# Side-chain choices in a minibinder against a polyketide cyclase/dehydrase

The target, a polyketide cyclase/dehydrase: MARVYVSTVVNARNDRVWARVRDFNGLPNWHPAIAESRIEGGEPADKIGCVRDFRLRNGDRIREKLLGLSDYDMFCTYSILESPMGVSNYVATIRLTPVTDGDKTFLEWTAEFDCAPEREADLVASIGGGVFQGGFDALKRGFGG

The starting minibinder, 63 residues long: MSSRYDGYDDSDEMYRLADRVVKGEASPDERERMREILARMGRARSVYFSAEALALIRRKLAQ

Predicted complex (target, then binder):
């Protein structure tokens, strides 16, 4: 079982950051590695069990199923149904917590998954550094912090 | 307030820069900036570029 944990602070109110992050189909609007996304079957993007089908700018296609979304607790949990990465049992969560000192947002992005042992270091680097940290860096720039 | 993400605009610039490098149209400053971007990414660069694209960019930058 491999694990990835990345966190950041964004200089913006929790509700503003959550409004952007909560859109399961919204990755292309803020994540620099994502070229396009659609929800399969035309389902609402906040329906539990819906599947986002998206493409990275590197050419990869990934399908992910929404497992949980809470506007009250401000988290989104999802799994991978299909990807070229060679992961299995992949579950990830992005969670937001208000930082009252300065009215900022603390974000955490976690993943747990299985993979071939020889692939683990590269996958942790690409998922943690490439996807999670890269996405957080873009959120910080978009909100000015 | 409704402006695009700086990261999104930076991503578009990065991909345009990579294309110019591949085509042999990049200035010395543009080539150095591409080297800096790739170095900063480290192993994470596979998220943003295919293996084939990375190989080609590196070959052009070695010229």
């Amino acid at each position: 079982m491999a694990r990835v944990y990345v966190s950041t602070v964004v200089n913006a109110r929790n509700d503003r950051v959550w409004a952007r992050v909560r859109d399961f189909n919204g990755l292309p609007n803020w994540h620099p590695a994502i070229a396009e996304s659609r929800i399969e079957g035309g389902e609402p993007a906040d329906k539990i069990g819906c599947v986002r089908d998206f493409r990275l700018r590197n050419g990869d296609r990934i399908r992910e199923k929404l497992l949980g979304l809470s506007d009250y607790d401000m988290f989104c949990t999802y799994s991978i149904l299909e990807s070229p990465m060679g992961v299995s049992n992949y579950v990830a969560t992005i969670r937001l917590t208000p930082v009252t000192d300065g009215d900022k947002t603390f974000l955490e992005w976690t993943a747990e998954f299985d993979c071939a042992p020889e692939r683990e270091a590269d996958l942790v680097a690409s998922i943690g550094g490439g996807v999670f940290q890269g996405g957080f860096d873009a959120l910080k720039r978009g909100f000015g912090g | 307030m409704s402006s695009r993400y700086d990261g999104y605009d930076d991503s578009d610039e990065m991909y345009r820069l990579a294309d110019r490098v591949v085509k042999g149209e990049a200035s010395p400053d543009e080539r150095e900036r591409m080297r800096e971007i790739l170095a900063r990414m480290g192993r994470a660069r596979s998220v943003y570029f295919s293996a084939e694209a990375l190989a080609l960019i590196r070959r052009k930058l070695a010229q």

The site centres on a glycine-rich helical stretch of the target, including Ala125, Ser126, Gly129, Gly130 and Val131. Because glycine has no side chain, a binder can come close to the backbone here. Target loops contribute Pro32, Ala33, Arg57 and Asn58, while target Asp122 and Arg141 add charges on helices.

The starting binder lays its third helix against this stretch through Ala44, Val47 and Tyr48. Its first helix meets the target loops, and Asp10, in the binder's N-terminal loop, pairs with target Arg141.

All structures and binding outcomes here are computed predictions, not measurements. Each mutant is built from, and compared with, the best design so far, called the reference. Residues belong to the binder unless assigned to the target.

## Mutant 1: position 9

Predicted binding with threonine in place of Asp9 is sharply reduced. This loop aspartate has no stable partner on the target, yet the mutant cannot be placed reliably. The contacts do not explain the loss, and the starting design remains the reference.

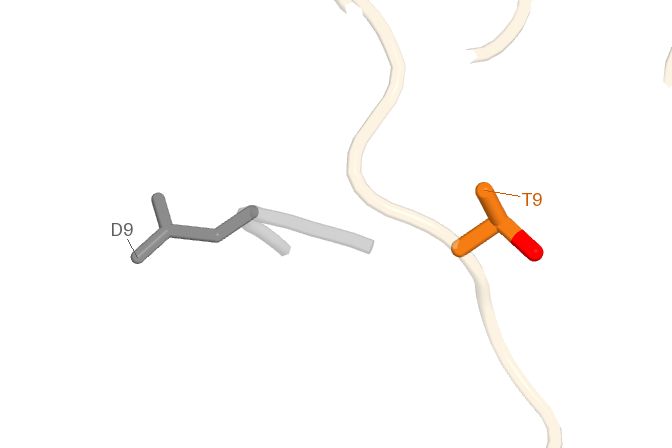
Threonine (orange) in place of Asp9 (gray), overlaid on the reference pose, with no target residue (blue in other close-ups) near enough to draw. Only one of the repeated predictions is pictured each time, with dashes for its possible hydrogen bonds; the description keeps to bonds found in a majority of the models.

## Mutant 2: position 48

Given methionine in place of Tyr48, the mutant is expected to fall far short of the reference in binding. From the third helix, tyrosine rests against target Pro32, Ala33 and Gly130 and hydrogen-bonds to that glycine's backbone. With methionine, no dependable binding mode emerges, probably because a flexible chain supplies neither the flat ring nor the hydroxyl. Tyr48 stays.

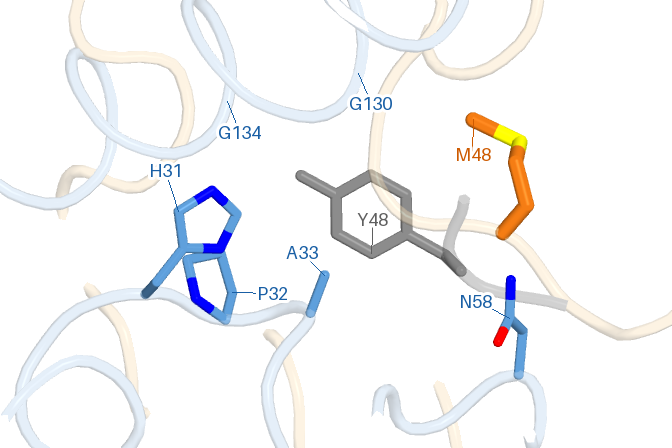
Methionine in place of Tyr48, overlaid on the reference pose near target Pro32, Ala33 and Gly130.

## Mutant 3: positions 1 and 9

Our model suggests that valine in place of Met1, with threonine in place of Asp9, severely hinders recognition of the target. Neither original loop residue holds a lasting contact, so the contacts cannot say why the mutant's placement becomes uncertain. Thr9 alone suffices for such a loss in mutant 1, so valine need not be at fault. The pair is set aside.

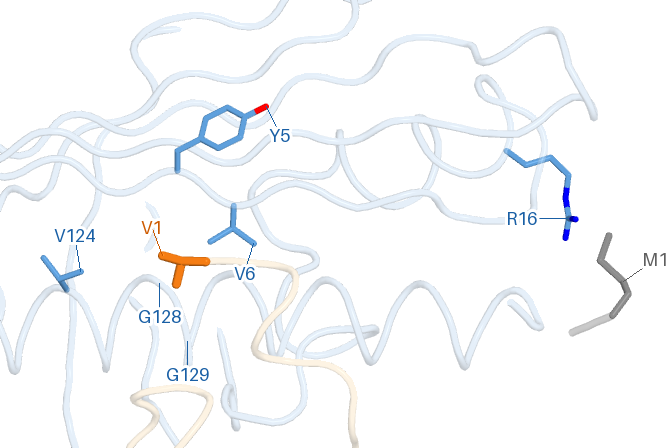
Valine in place of Met1, overlaid on the reference pose near target Tyr5, Val6, Arg16 and Val124.

## Mutant 4: positions 43 and 53

With proline in place of Arg43 and glutamine in place of Ala53, predicted binding improves. In the third helix, proline gives up arginine's salt bridge to target Asp122 but still lies against target Ala125. In the fourth, Gln53 grazes target Arg57 and Asn58, where alanine has no steady partner. Elsewhere, Tyr5 loses its hold on target Arg20.

Proline may stiffen the local backbone, and glutamine may suit the polar loop opposite, but their effects cannot be separated. Both enter the new reference.

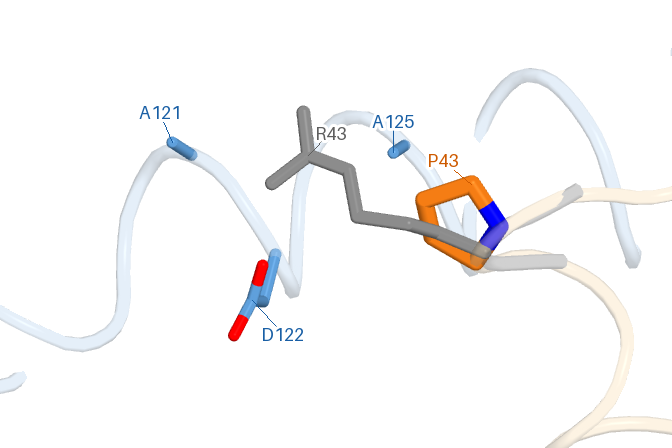
Proline in place of Arg43, beside target Ala121, Asp122 and Ala125.

## Mutant 5: position 10

Given threonine in place of Asp10, the mutant is expected to roughly equal the reference in binding. Aspartate lies against target Arg141 and forms a salt bridge with it. Threonine hydrogen-bonds to that arginine instead and touches target Pro32, which Ser11 releases. These exchanges may cancel out, and the reference keeps Asp10.

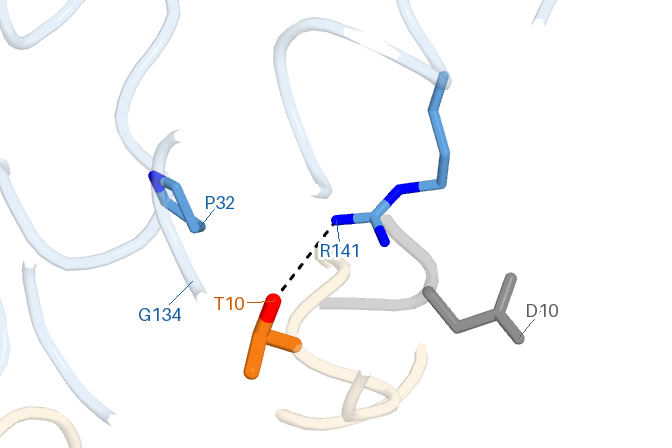
Threonine in place of Asp10, with the reference overlaid on the new pose near target Pro32, Gly134 and Arg141.

## Mutant 6: positions 44 and 48

Our model suggests that proline in place of Ala44, with glutamine in place of Tyr48, greatly hinders recognition. Ala44 skims the glycine-rich target helix, while Tyr48 supplies ring packing and the bond to target Gly130. The mutant finds no convincing position. Proline could distort the third helix and glutamine lacks the ring, so either may be responsible. Neither is kept.

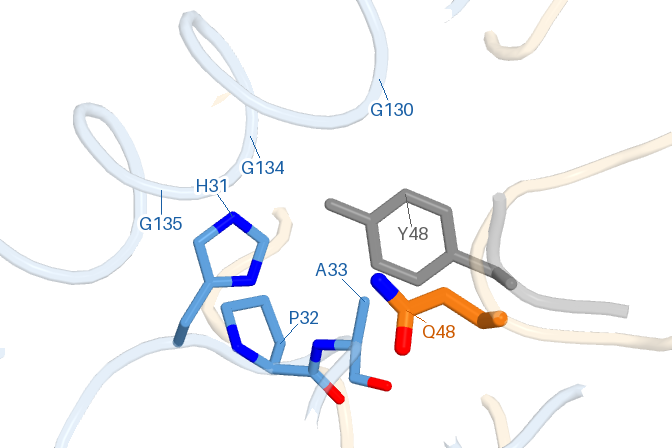
Glutamine in place of Tyr48, overlaid on the reference pose near target Pro32, Ala33 and Gly130.

## Mutant 7: position 9

Predicted binding with threonine in place of Asp9 improves on the current reference. Here Asp9 forms a salt bridge with target Arg141, whereas threonine makes no persistent contact, so the contacts do not account for the gain. Thr9 is carried forward.

Compare mutant 1, where the same substitution fares very badly without Pro43 and Gln53. The effect of a substitution can depend on the rest of the sequence.

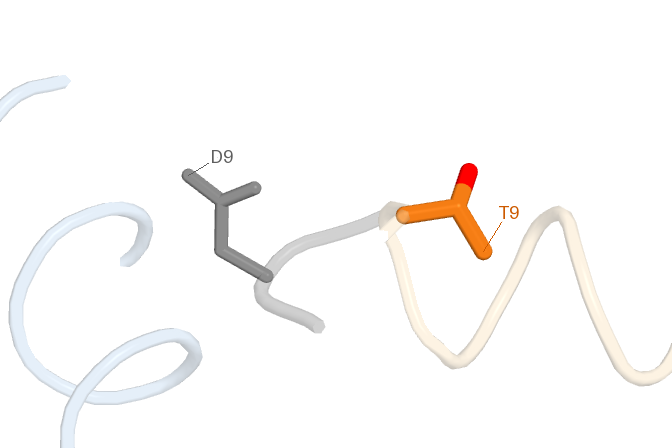
Threonine in place of Asp9, with the reference overlaid on the new pose and no target residue near enough to draw.

## Mutant 8: position 1

Given valine in place of Met1, the mutant is expected to bind about as well as the reference. Neither residue settles against the target, which plausibly makes this chain end indifferent to the exchange. Met1 remains.

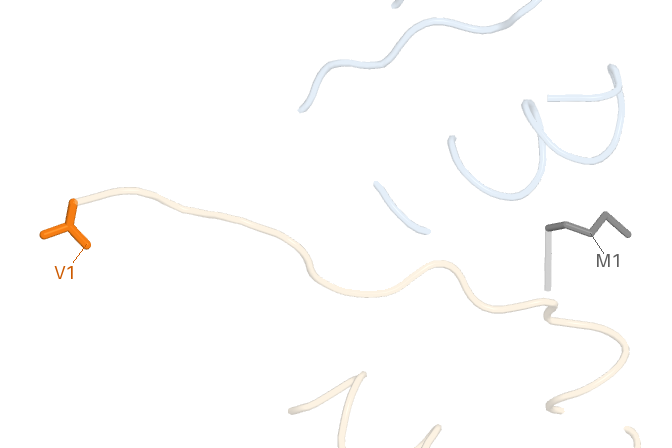
Valine in place of Met1, with the reference overlaid on the new pose and no target residue within drawing range.

## Mutant 9: position 48

Our model suggests that phenylalanine in place of Tyr48 hinders recognition. The ring still meets target Ala33 and Gly130, but the backbone hydrogen bond and the contact with target Pro32 disappear. New packing, of Tyr8 on target Arg141 and Ala44 on target Gly129, apparently fails to compensate.

Only the hydroxyl is removed, so it probably matters in its own right. The loss is milder than with methionine, suggesting that the ring contributes too. Tyr48 is retained.

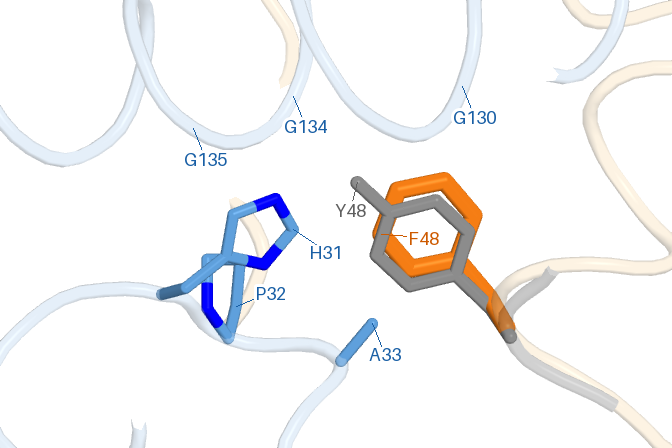
Phenylalanine in place of Tyr48, beside target Pro32, Ala33 and Gly130.

## Mutant 10: positions 10 and 48

With leucine in place of both Asp10 and Tyr48, predicted binding drops steeply. Leucine can reproduce neither the salt bridge to target Arg141 nor the hydrogen bond to target Gly130, and no reliable complex results. Earlier mutants make the loss of Tyr48 a likely cause, though Leu10 may add to it. The reference is unchanged.

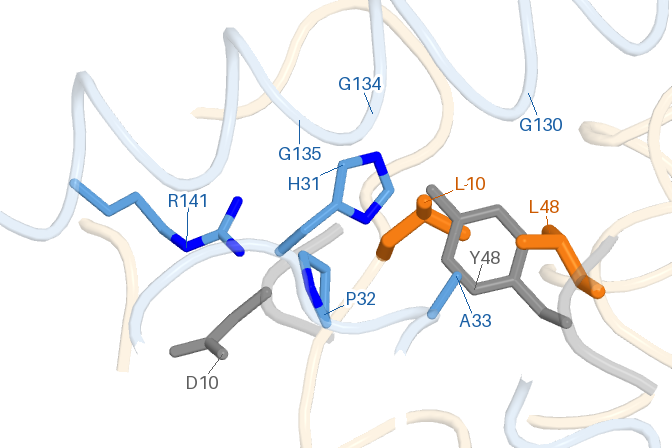
Leucines in place of Asp10 and Tyr48, with target Pro32, Ala33, Gly130 and Arg141.

## Mutant 11: position 11

Given alanine in place of Ser11, the mutant is expected to surpass the reference in binding. Both residues sit in the first helix against target Pro32, and the mutant adds a backbone hydrogen bond between Thr9 and target Asp137. Alanine favors a helix more than serine does, and its methyl group probably suits the nonpolar proline ring better. Ala11 joins the reference.

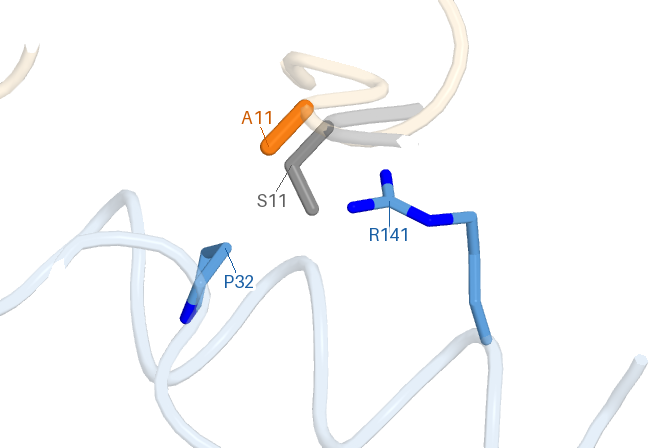
Alanine in place of Ser11, beside target Pro32 and Arg141.

## Mutant 12: position 8

Our model suggests that proline in place of Tyr8 enhances recognition. This loop tyrosine lies against target Asp137 and Arg141 and hydrogen-bonds to the arginine, whereas proline only brushes target Gly134. Thr9 loses its backbone bond to target Asp137, while Tyr5 gains packing against target Val124.

Proline may restrict the loop to a shape that seats Tyr5 better, outweighing the local losses. Pro8 is carried forward.

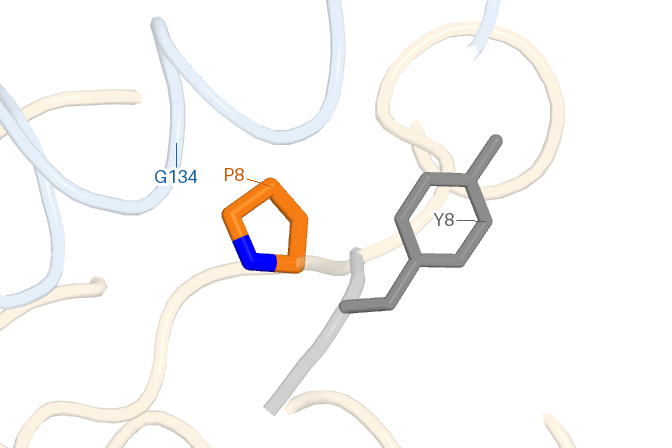
Proline in place of Tyr8, with the reference overlaid on the new pose near target Gly134.

## Mutant 13: positions 9 and 10

With alanine in place of Thr9 and tyrosine in place of Asp10, predicted binding is much reduced. Position 9 keeps its glancing contact with target Asp137 and Arg141. Tyr10 still leans on that arginine but cannot form the salt bridge.

Mutant 5 tolerates losing this bridge, so the trouble may be tyrosine's bulk, the absence of a replacement hydrogen bond, or Ala9. Neither substitution is adopted.

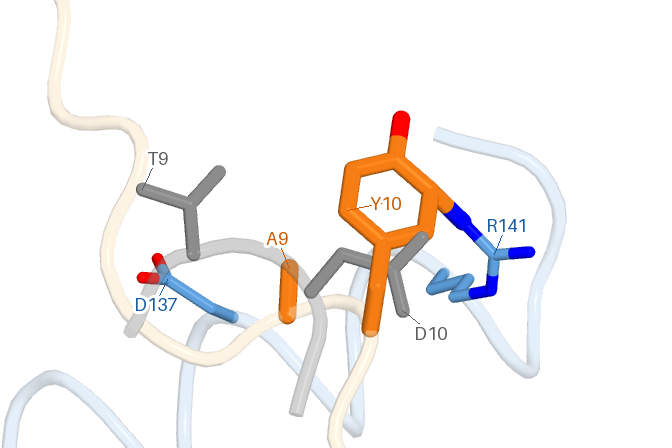
Alanine in place of Thr9 and tyrosine in place of Asp10, beside target Asp137 and Arg141.

## Mutant 14: positions 8 and 48

Given glutamate in place of Pro8 and glutamine in place of Tyr48, the mutant is expected to bind far less well than the reference. It removes both the proline near target Gly134 and the ring against target Pro32, Ala33 and Gly130, and its placement becomes uncertain. This fits the other Tyr48 replacements, although a looser loop could contribute. The reference stands.

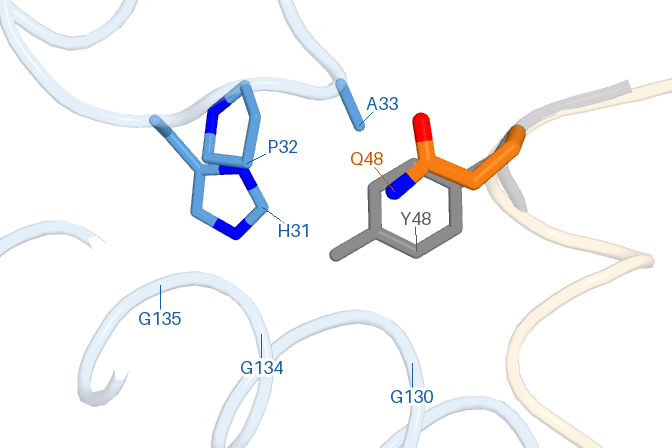
Glutamine in place of Tyr48, beside target Pro32, Ala33, Gly130 and Gly134.

## Mutant 15: position 49

Our model suggests that arginine in place of Phe49 strongly hinders recognition. Phe49, in the loop after the third helix, has only marginal contact with target Asn58, too little to explain why the mutant has no trustworthy binding mode. Perhaps the ring supports the binder's own fold in a way that a charged chain cannot. Phe49 stays.

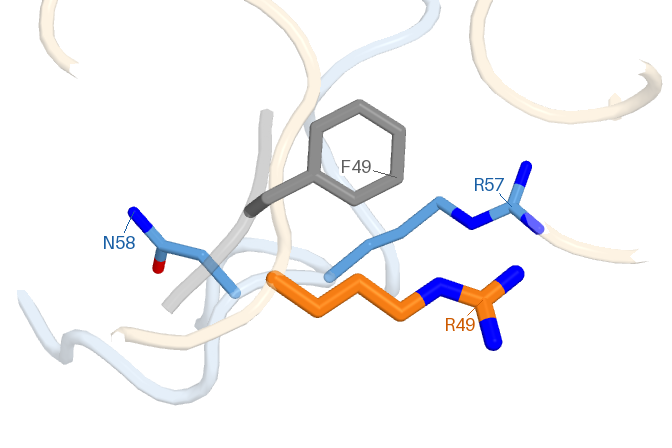
Arginine in place of Phe49, overlaid on the reference pose near target Arg57 and Asn58.

## Mutant 16: positions 49 and 53

With tryptophan in place of Phe49 and phenylalanine in place of Gln53, predicted binding is greatly reduced. Trp49 still grazes target Asn58, but position 53 loses its light contact with that loop. The binder shifts, and Tyr5 leaves target Val6, Val124 and Gly128 for target Arg20, Leu139 and Gly142. Added bulk at either position could cause the movement, and neither substitution is kept.

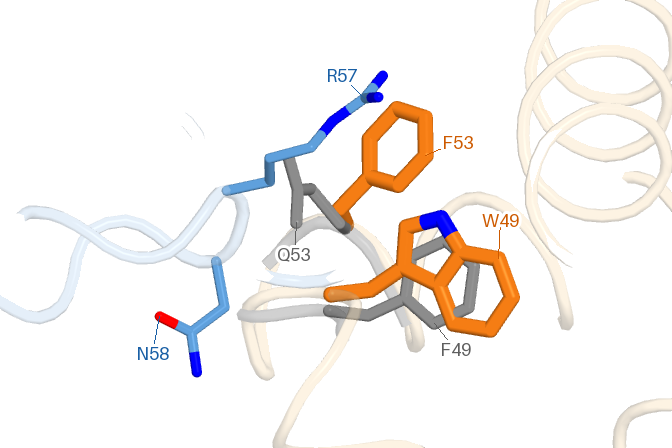
Tryptophan in place of Phe49 and phenylalanine in place of Gln53, beside target Arg57 and Asn58.

## The best design of the series

Mutant 12 ranks highest, with predicted binding far better than the start and a confidently modelled interface. It carries Pro8, Thr9, Ala11, Pro43 and Gln53.

Its sequence: MSSRYDGPTDADEMYRLADRVVKGEASPDERERMREILARMGPARSVYFSAEQLALIRRKLAQ

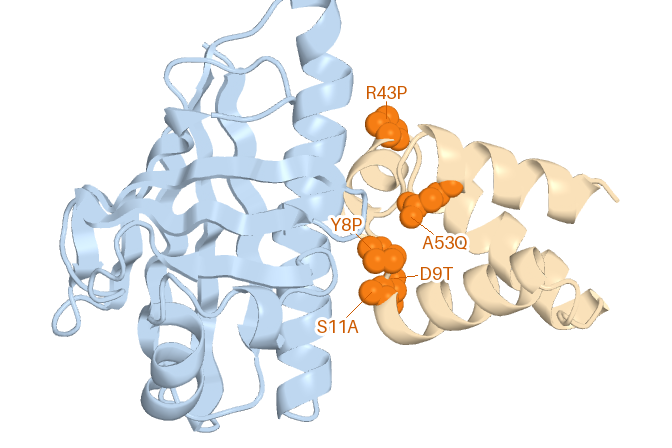
The whole final complex, with the target pale blue, the binder pale orange and the side chains that differ from the start as orange spheres.

## What this target wants from a binder

The predictions most clearly favor tyrosine at position 48, its ring against target Pro32, Ala33 and Gly130 and its hydroxyl bonded to the target backbone. Nearby, Ala44 and Val47 fit the glycine-rich helix, and Ser46 and Val47 make backbone hydrogen bonds to target Asn58. Tyr15 rests on target Arg57, Ser3 bonds to target Gln133, and Tyr5 covers target Val4, Val6, Val124 and Gly128. These supporting roles come from the modelled structure, since none is tested alone.

Around the N-terminal loop, the predictions favor proline at 8, a small polar partner for target Arg141 at 10 (aspartate or threonine), and alanine at 11. Pro43 and Gln53 are favored as a pair, and Thr9 only once that pair is present.

They disfavor replacing Tyr48, even with phenylalanine, and putting arginine at 49. Larger hydrophobic side chains at 10, 49 or 53 and proline at 44 also call for caution, though that evidence comes only from combined substitutions.